Scientist: The target is a carrier domain-containing protein from Gammaproteobacteria.

Target sequence: MGLDAVEFIISIEKHYSITLPDEDLEGLAVVGNFVVYVANACEMQNGNEIEFEEVYETVKCFLYRDFNIPANEINLKSHFVNDLGMG

Starting minibinder: MSERERIYNKMAENLFVGLELVGEDFYQSNLAIIRARYGEDVARIIERRVEELRRERERERAQ

Predicted complex (target, then binder):
Amino acid sequence: MGLDAVEFIISIEKHYSITLPDEDLEGLAVVGNFVVYVANACEMQNGNEIEFEEVYETVKCFLYRDFNIPANEINLKSHFVNDLGMG
Amino acid sequence: MSERERIYNKMAENLFVGLELVGEDFYQSNLAIIRARYGEDVARIIERRVEELRRERERERAQ
């Protein structure tokens, strides 16, 4: 996980008021896996029923806002480091 | 339906969406994280619900 990923993770944690333990993130280098994990963390930690699609749109918004990655370059199978350059 | 049961059902639905849109390997990766974080019993409940959802979708597509 690169330095850019740390800032992205913090932004997601703050947005949803959740904690994303570092050890879980090792297996979440693909956008779709990360989106599902975040949605589940919202449910488990806060009881917040958040749709998969809403989390995916938020992830794309933050990647554009903070890392200048256009939404049309992102899909659920994109690798954060290998495909999107966040490493 | 208890709050915990609602949470597990929603988590299974999220995993099922990921299974359909991303693939089996990604589903198994997230299920493994759930097992490690929340325990084998929780993971089994969620996995069972995902399998139910998968069978329902396959039945729908066979028509």

All structures and outcomes here are computed predictions, untested by experiment.

What does V to D at position 22, in the binder's first helix, do?

Colleague: The predicted effect is negative. V22 rests against target L76, whereas aspartate lies against target K77 instead. Losing a nonpolar partner for that leucine probably costs more than the nearby lysine repays. The starting design remains the template.

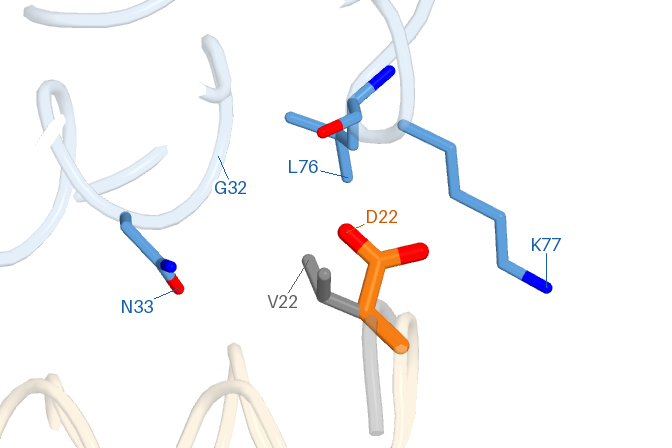
V to D at position 22, with the old side chain gray, the new one orange, and target G32, N33, L76 and K77 blue. Dashes in these pictures mark polar contacts in a single prediction; a bond that most other predictions lack is treated as absent in the text.

Scientist: And V to E at position 22?

Colleague: This variant is a poorer predicted binder. It cannot be placed reliably on the target, so its contacts are unknown, but an acid again seems a poor substitute beside target L76.

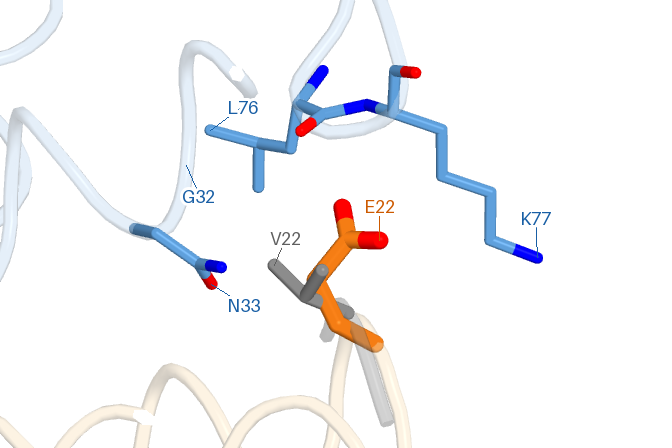
V to E at position 22, with target G32, N33, L76 and K77.

Scientist: What about R to N at position 6, early in the first helix?

Colleague: That is expected to hurt. R6 forms salt bridges with target E43 and E49 and a hydrogen bond to the target G47 backbone. Asparagine holds no lasting contact, and second-helix contacts shift too. Removing positive charge beside an acidic patch may be the cost.

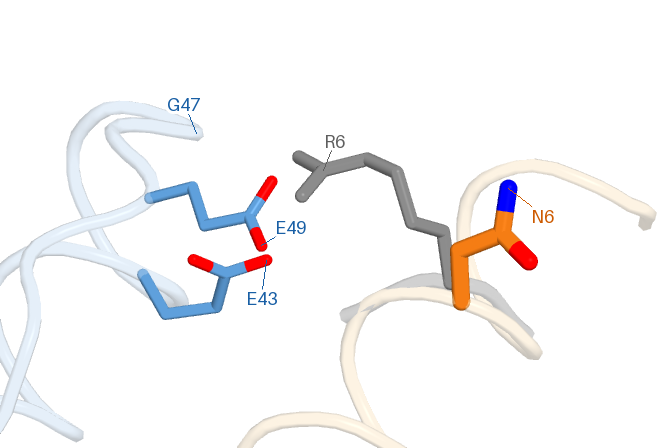
R to N at position 6, with target E43, G47 and E49.

Scientist: Next door, I to V at position 7?

Colleague: The prediction is essentially unchanged. The smaller valine still meets target E43 and M44, although binder R6 loses its hydrogen bond and binder Y8 leaves target M44. The template keeps isoleucine.

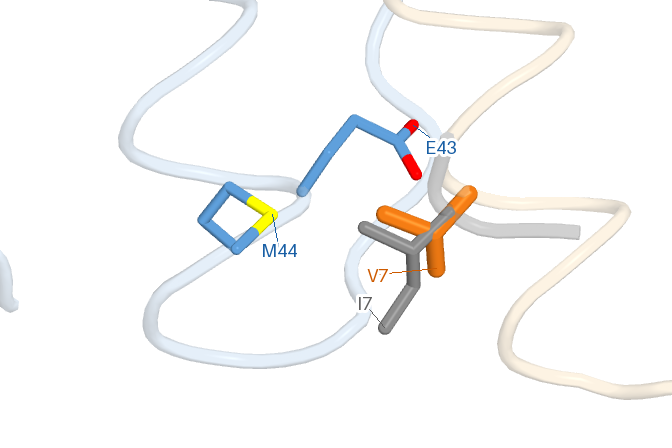
I to V at position 7, with target E43 and M44.

Scientist: How does K to Y at position 10 fare?

Colleague: The modelled interface deteriorates sharply. K10 lies along target E43 and E49 and pairs with target E51, while the variant has no dependable placement. A neutral aromatic ring probably suits this acidic cluster poorly.

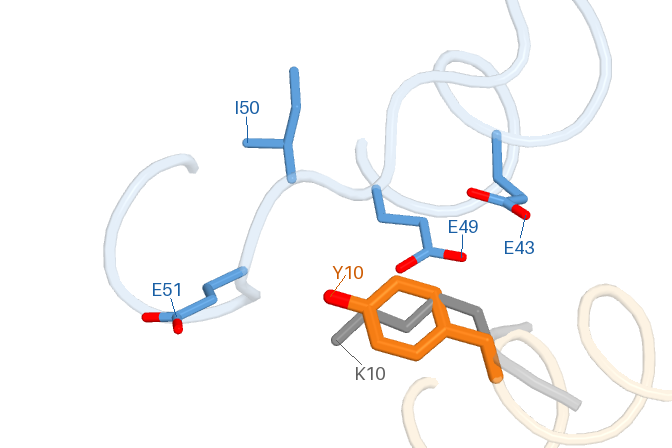
K to Y at position 10, with target E43, E49, I50 and E51.

Scientist: What happens with V to L at position 22?

Colleague: This variant is expected to be a much stronger binder and becomes the template. Leucine keeps valine's contact with target L76 and also reaches target G32 and K77, while binder L21 gains target F52. The longer nonpolar side chain seems to fill space that valine leaves open.

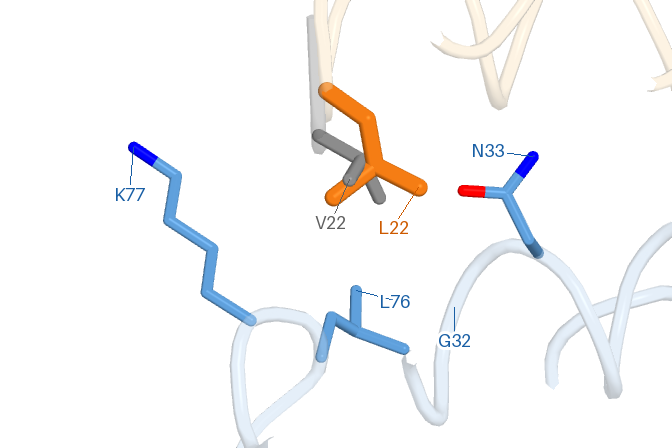
V to L at position 22, with target G32, N33, L76 and K77.

Scientist: In the second helix, S to I at position 29?

Colleague: The modelled interface improves, and I29 joins the template. Serine has no persistent partner, while isoleucine grazes target G27, L28 and N33. Extra nonpolar surface may help, though such light contacts explain little.

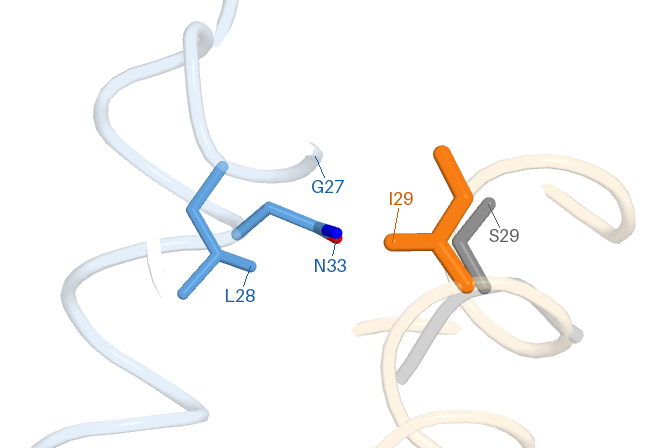
S to I at position 29, with target G27, L28 and N33.

Scientist: What about I to H at position 7 together with R to H at position 37?

Colleague: The predicted effect is strongly negative. H7 hydrogen-bonds to target E43 and touches G47 in place of M44, while binder R6 loses its salt bridges and hydrogen bond. In the second helix, R37 touches target P21 and pairs with E23 and D24; H37 only touches and hydrogen-bonds to D24. Lost charge pairing is a plausible cause, but neither edit can be blamed alone.

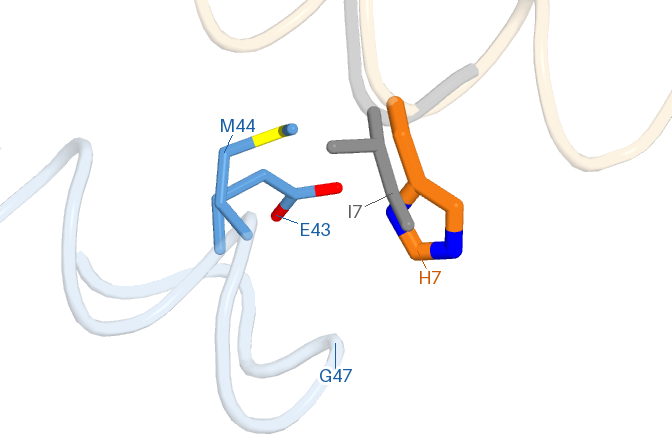
I to H at position 7, with target E43, M44 and G47.

Scientist: And V to R at position 17 with F to Q at position 26?

Colleague: Together they make a better predicted binder, and both enter the template. R17 retains valine's contact with target F52 and adds a salt bridge to target E53. Q26 preserves phenylalanine's packing against target V30 and N33 and its backbone hydrogen bond, adding another hydrogen bond to N33. Binder L22 also reaches those two residues. Each edit adds a polar partner, so the credit cannot be divided.

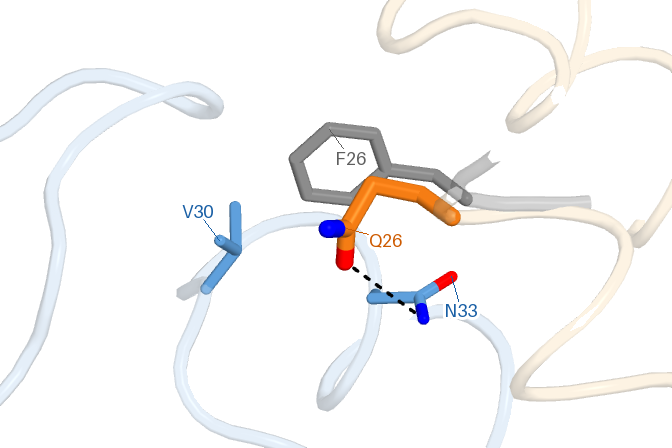
F to Q at position 26, with target V30 and N33.

Scientist: What does R to K at position 6 do?

Colleague: The predicted effect is neutral, so R6 stays. Lysine maintains none of arginine's bonds to target E43, G47 and E49. Since asparagine is expected to hurt here, positive charge may matter more than those particular bonds.

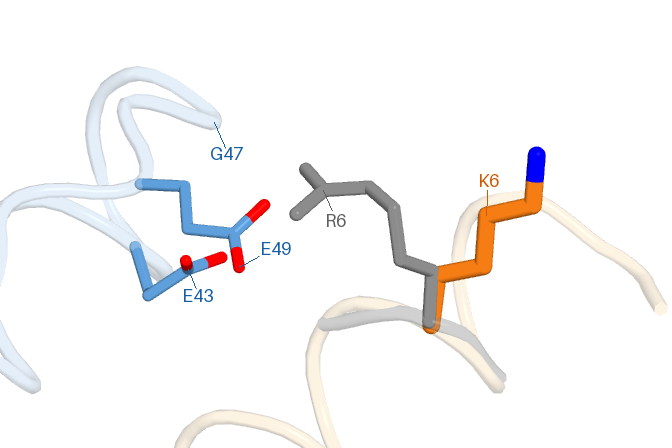
R to K at position 6, with target E43, G47 and E49.

Scientist: And I to R at position 7?

Colleague: It is expected neither to help nor to hurt. Arginine still lies against target E43 and trades packing on target M44 for a hydrogen bond to its backbone, apparently an even exchange. I7 stays.

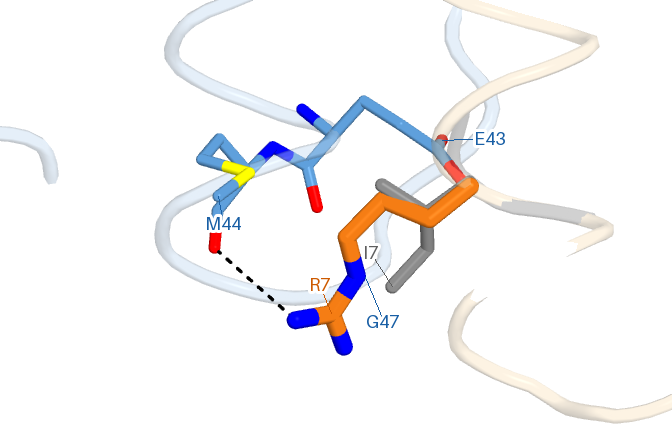
I to R at position 7, with target E43, M44 and G47.

Scientist: Midway along the first helix, N to T at position 14?

Colleague: The modelled interface holds level. The hydrogen bond to target N40 gives way to contact with target V36, which threonine's methyl group may suit. The template keeps N14.

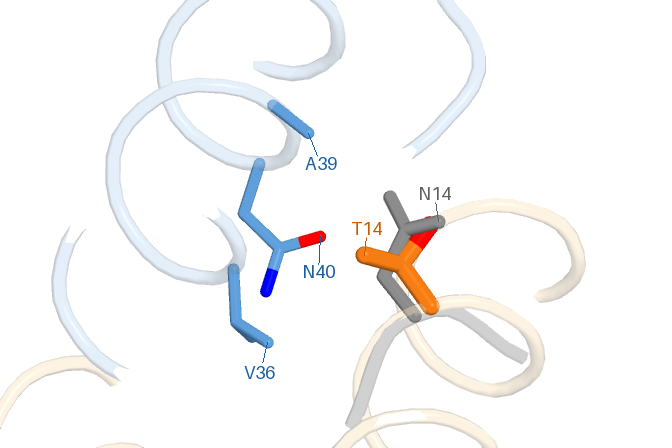
N to T at position 14, with target V36, A39 and N40.

Scientist: How about R to Y at position 6 with M to E at position 11?

Colleague: That variant is expected to be a much weaker binder, and its position on the target is uncertain. It removes the positive charge beside target E43 and E49 and puts an acid where methionine lies against target N40 and M44. Either edit, or both, could be responsible.

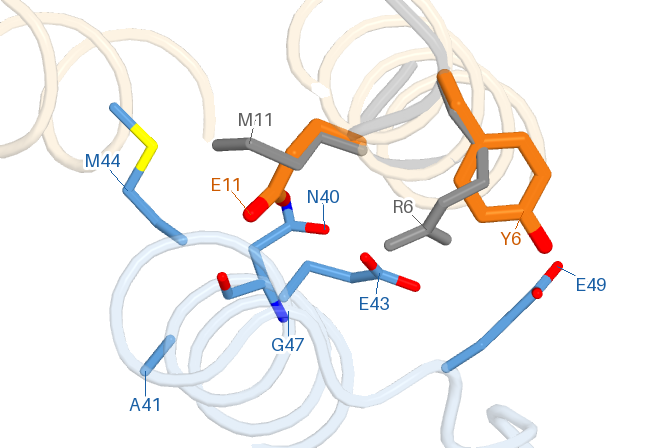
R to Y at position 6 and M to E at position 11, overlaid on the template's pose, with target N40, A41, E43, M44, G47 and E49.

Scientist: And M to N at position 11 alone?

Colleague: Predicted binding is about the same. Asparagine keeps methionine's contacts with target N40 and M44 and hydrogen-bonds to N40, so a neutral polar residue seems acceptable. M11 stays.

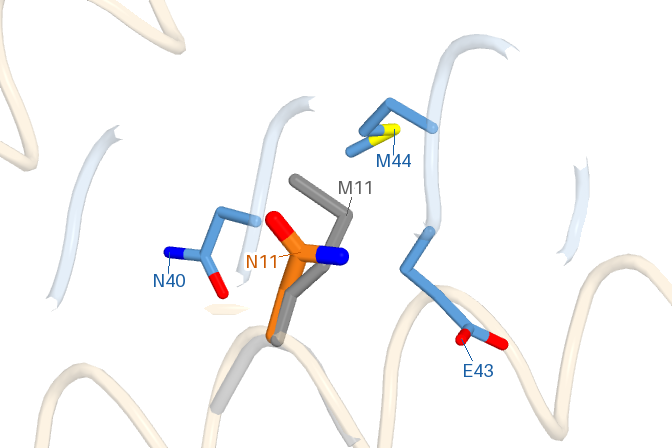
M to N at position 11, with target N40, E43 and M44.

Scientist: What about Q to W at position 26?

Colleague: It is expected to hurt badly. Tryptophan still meets target V30 and N33 and keeps the backbone bond, but loses glutamine's extra hydrogen bond. Binder L15, L22 and N30 also lose target V36, V30 and Y37, respectively, suggesting that the bulky ring disturbs the surrounding fit.

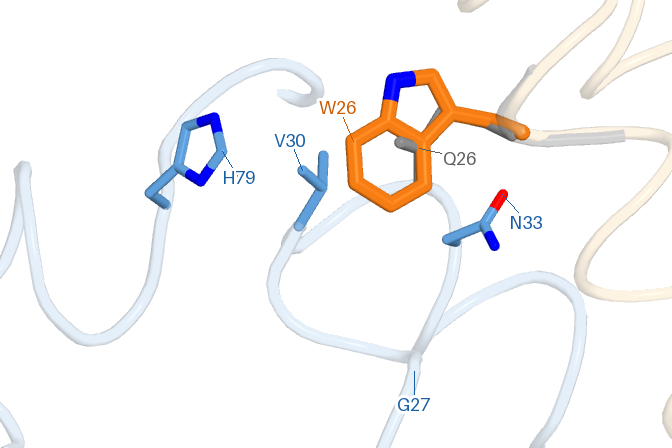
Q to W at position 26, with target G27, V30, N33 and H79.

Scientist: Near the binder's N terminus, E to D at position 3?

Colleague: The prediction hardly moves, and E3 stays. Glutamate only brushes target G47 and the shorter aspartate has no stable contact, so there is probably little to lose.

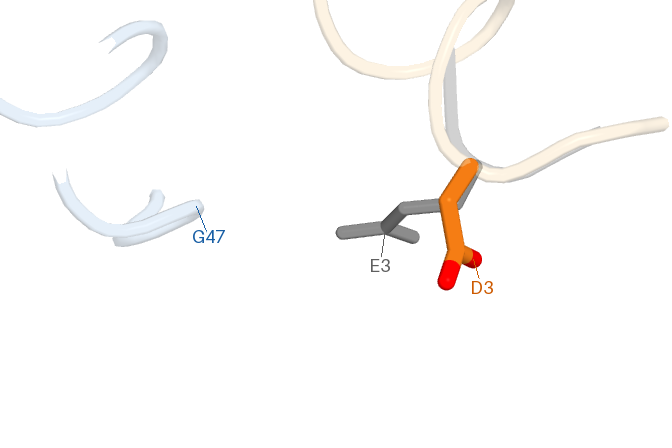
E to D at position 3, with target G47.

Scientist: How does R to K at position 17 fare?

Colleague: It is a comparable predicted binder. Lysine likewise lies against target F52 and pairs with target E53, so either long, positive side chain seems to serve. R17 stays.

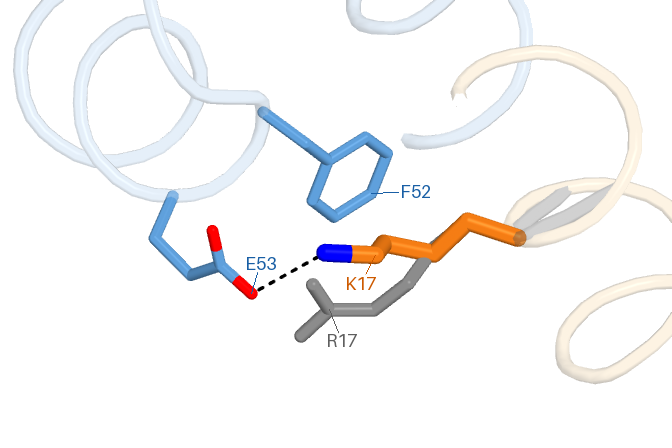
R to K at position 17, with target F52 and E53.

Scientist: And K to R at position 10?

Colleague: The modelled interface is no better or worse, so K10 stays. Arginine still lies along target E43 and E49, forming salt bridges with them instead of E51. The charge appears to matter more than its partner.

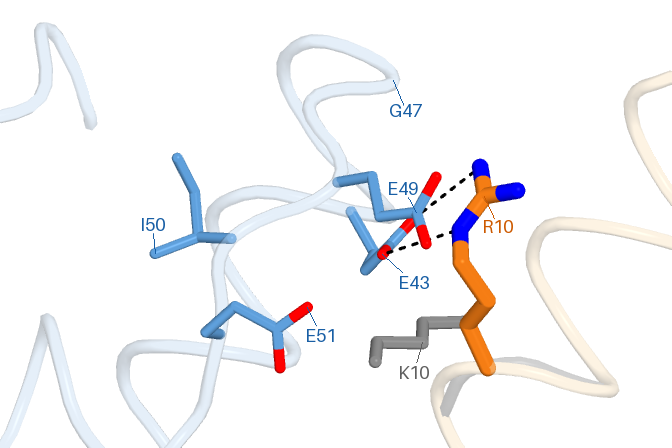
K to R at position 10, with target E43, G47, E49, I50 and E51.

Scientist: Which design comes out best overall?

Colleague: The template carrying R17, L22, Q26 and I29: MSERERIYNKMAENLFRGLELLGEDQYQINLAIIRARYGEDVARIIERRVEELRRERERERAQ

It is a far better predicted binder than the starting design, and its interface is modelled with confidence.

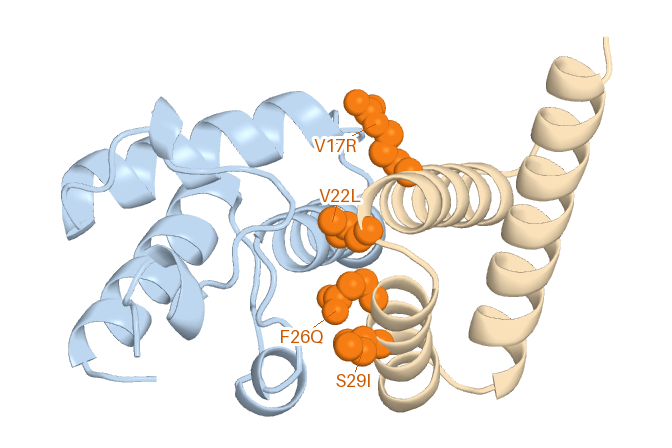
The final complex, with the target pale blue, the binder pale orange, and side chains that differ from the start as orange spheres.

Scientist: So what does this target want from a binder?

Colleague: The predictions favor leucine at binder position 22, against target G32, L76 and K77, the clearest single gain, and isoleucine at 29 beside target G27. They favor long, positive side chains at binder positions 6, 10 and 17, facing target E43, E49, E51 and E53. Glutamine at 26 appears to suit target N33, though its gain comes jointly with R17. Arginine at 37, facing target D24, looks worth keeping, but that evidence also comes from paired edits.

Binder positions 3, 7, 11 and 14 tolerate some change without predicted gain. The predictions argue against acids at 22, asparagine at 6, tyrosine at 10 and tryptophan at 26, and against combining histidines at 7 and 37 or tyrosine at 6 with glutamate at 11.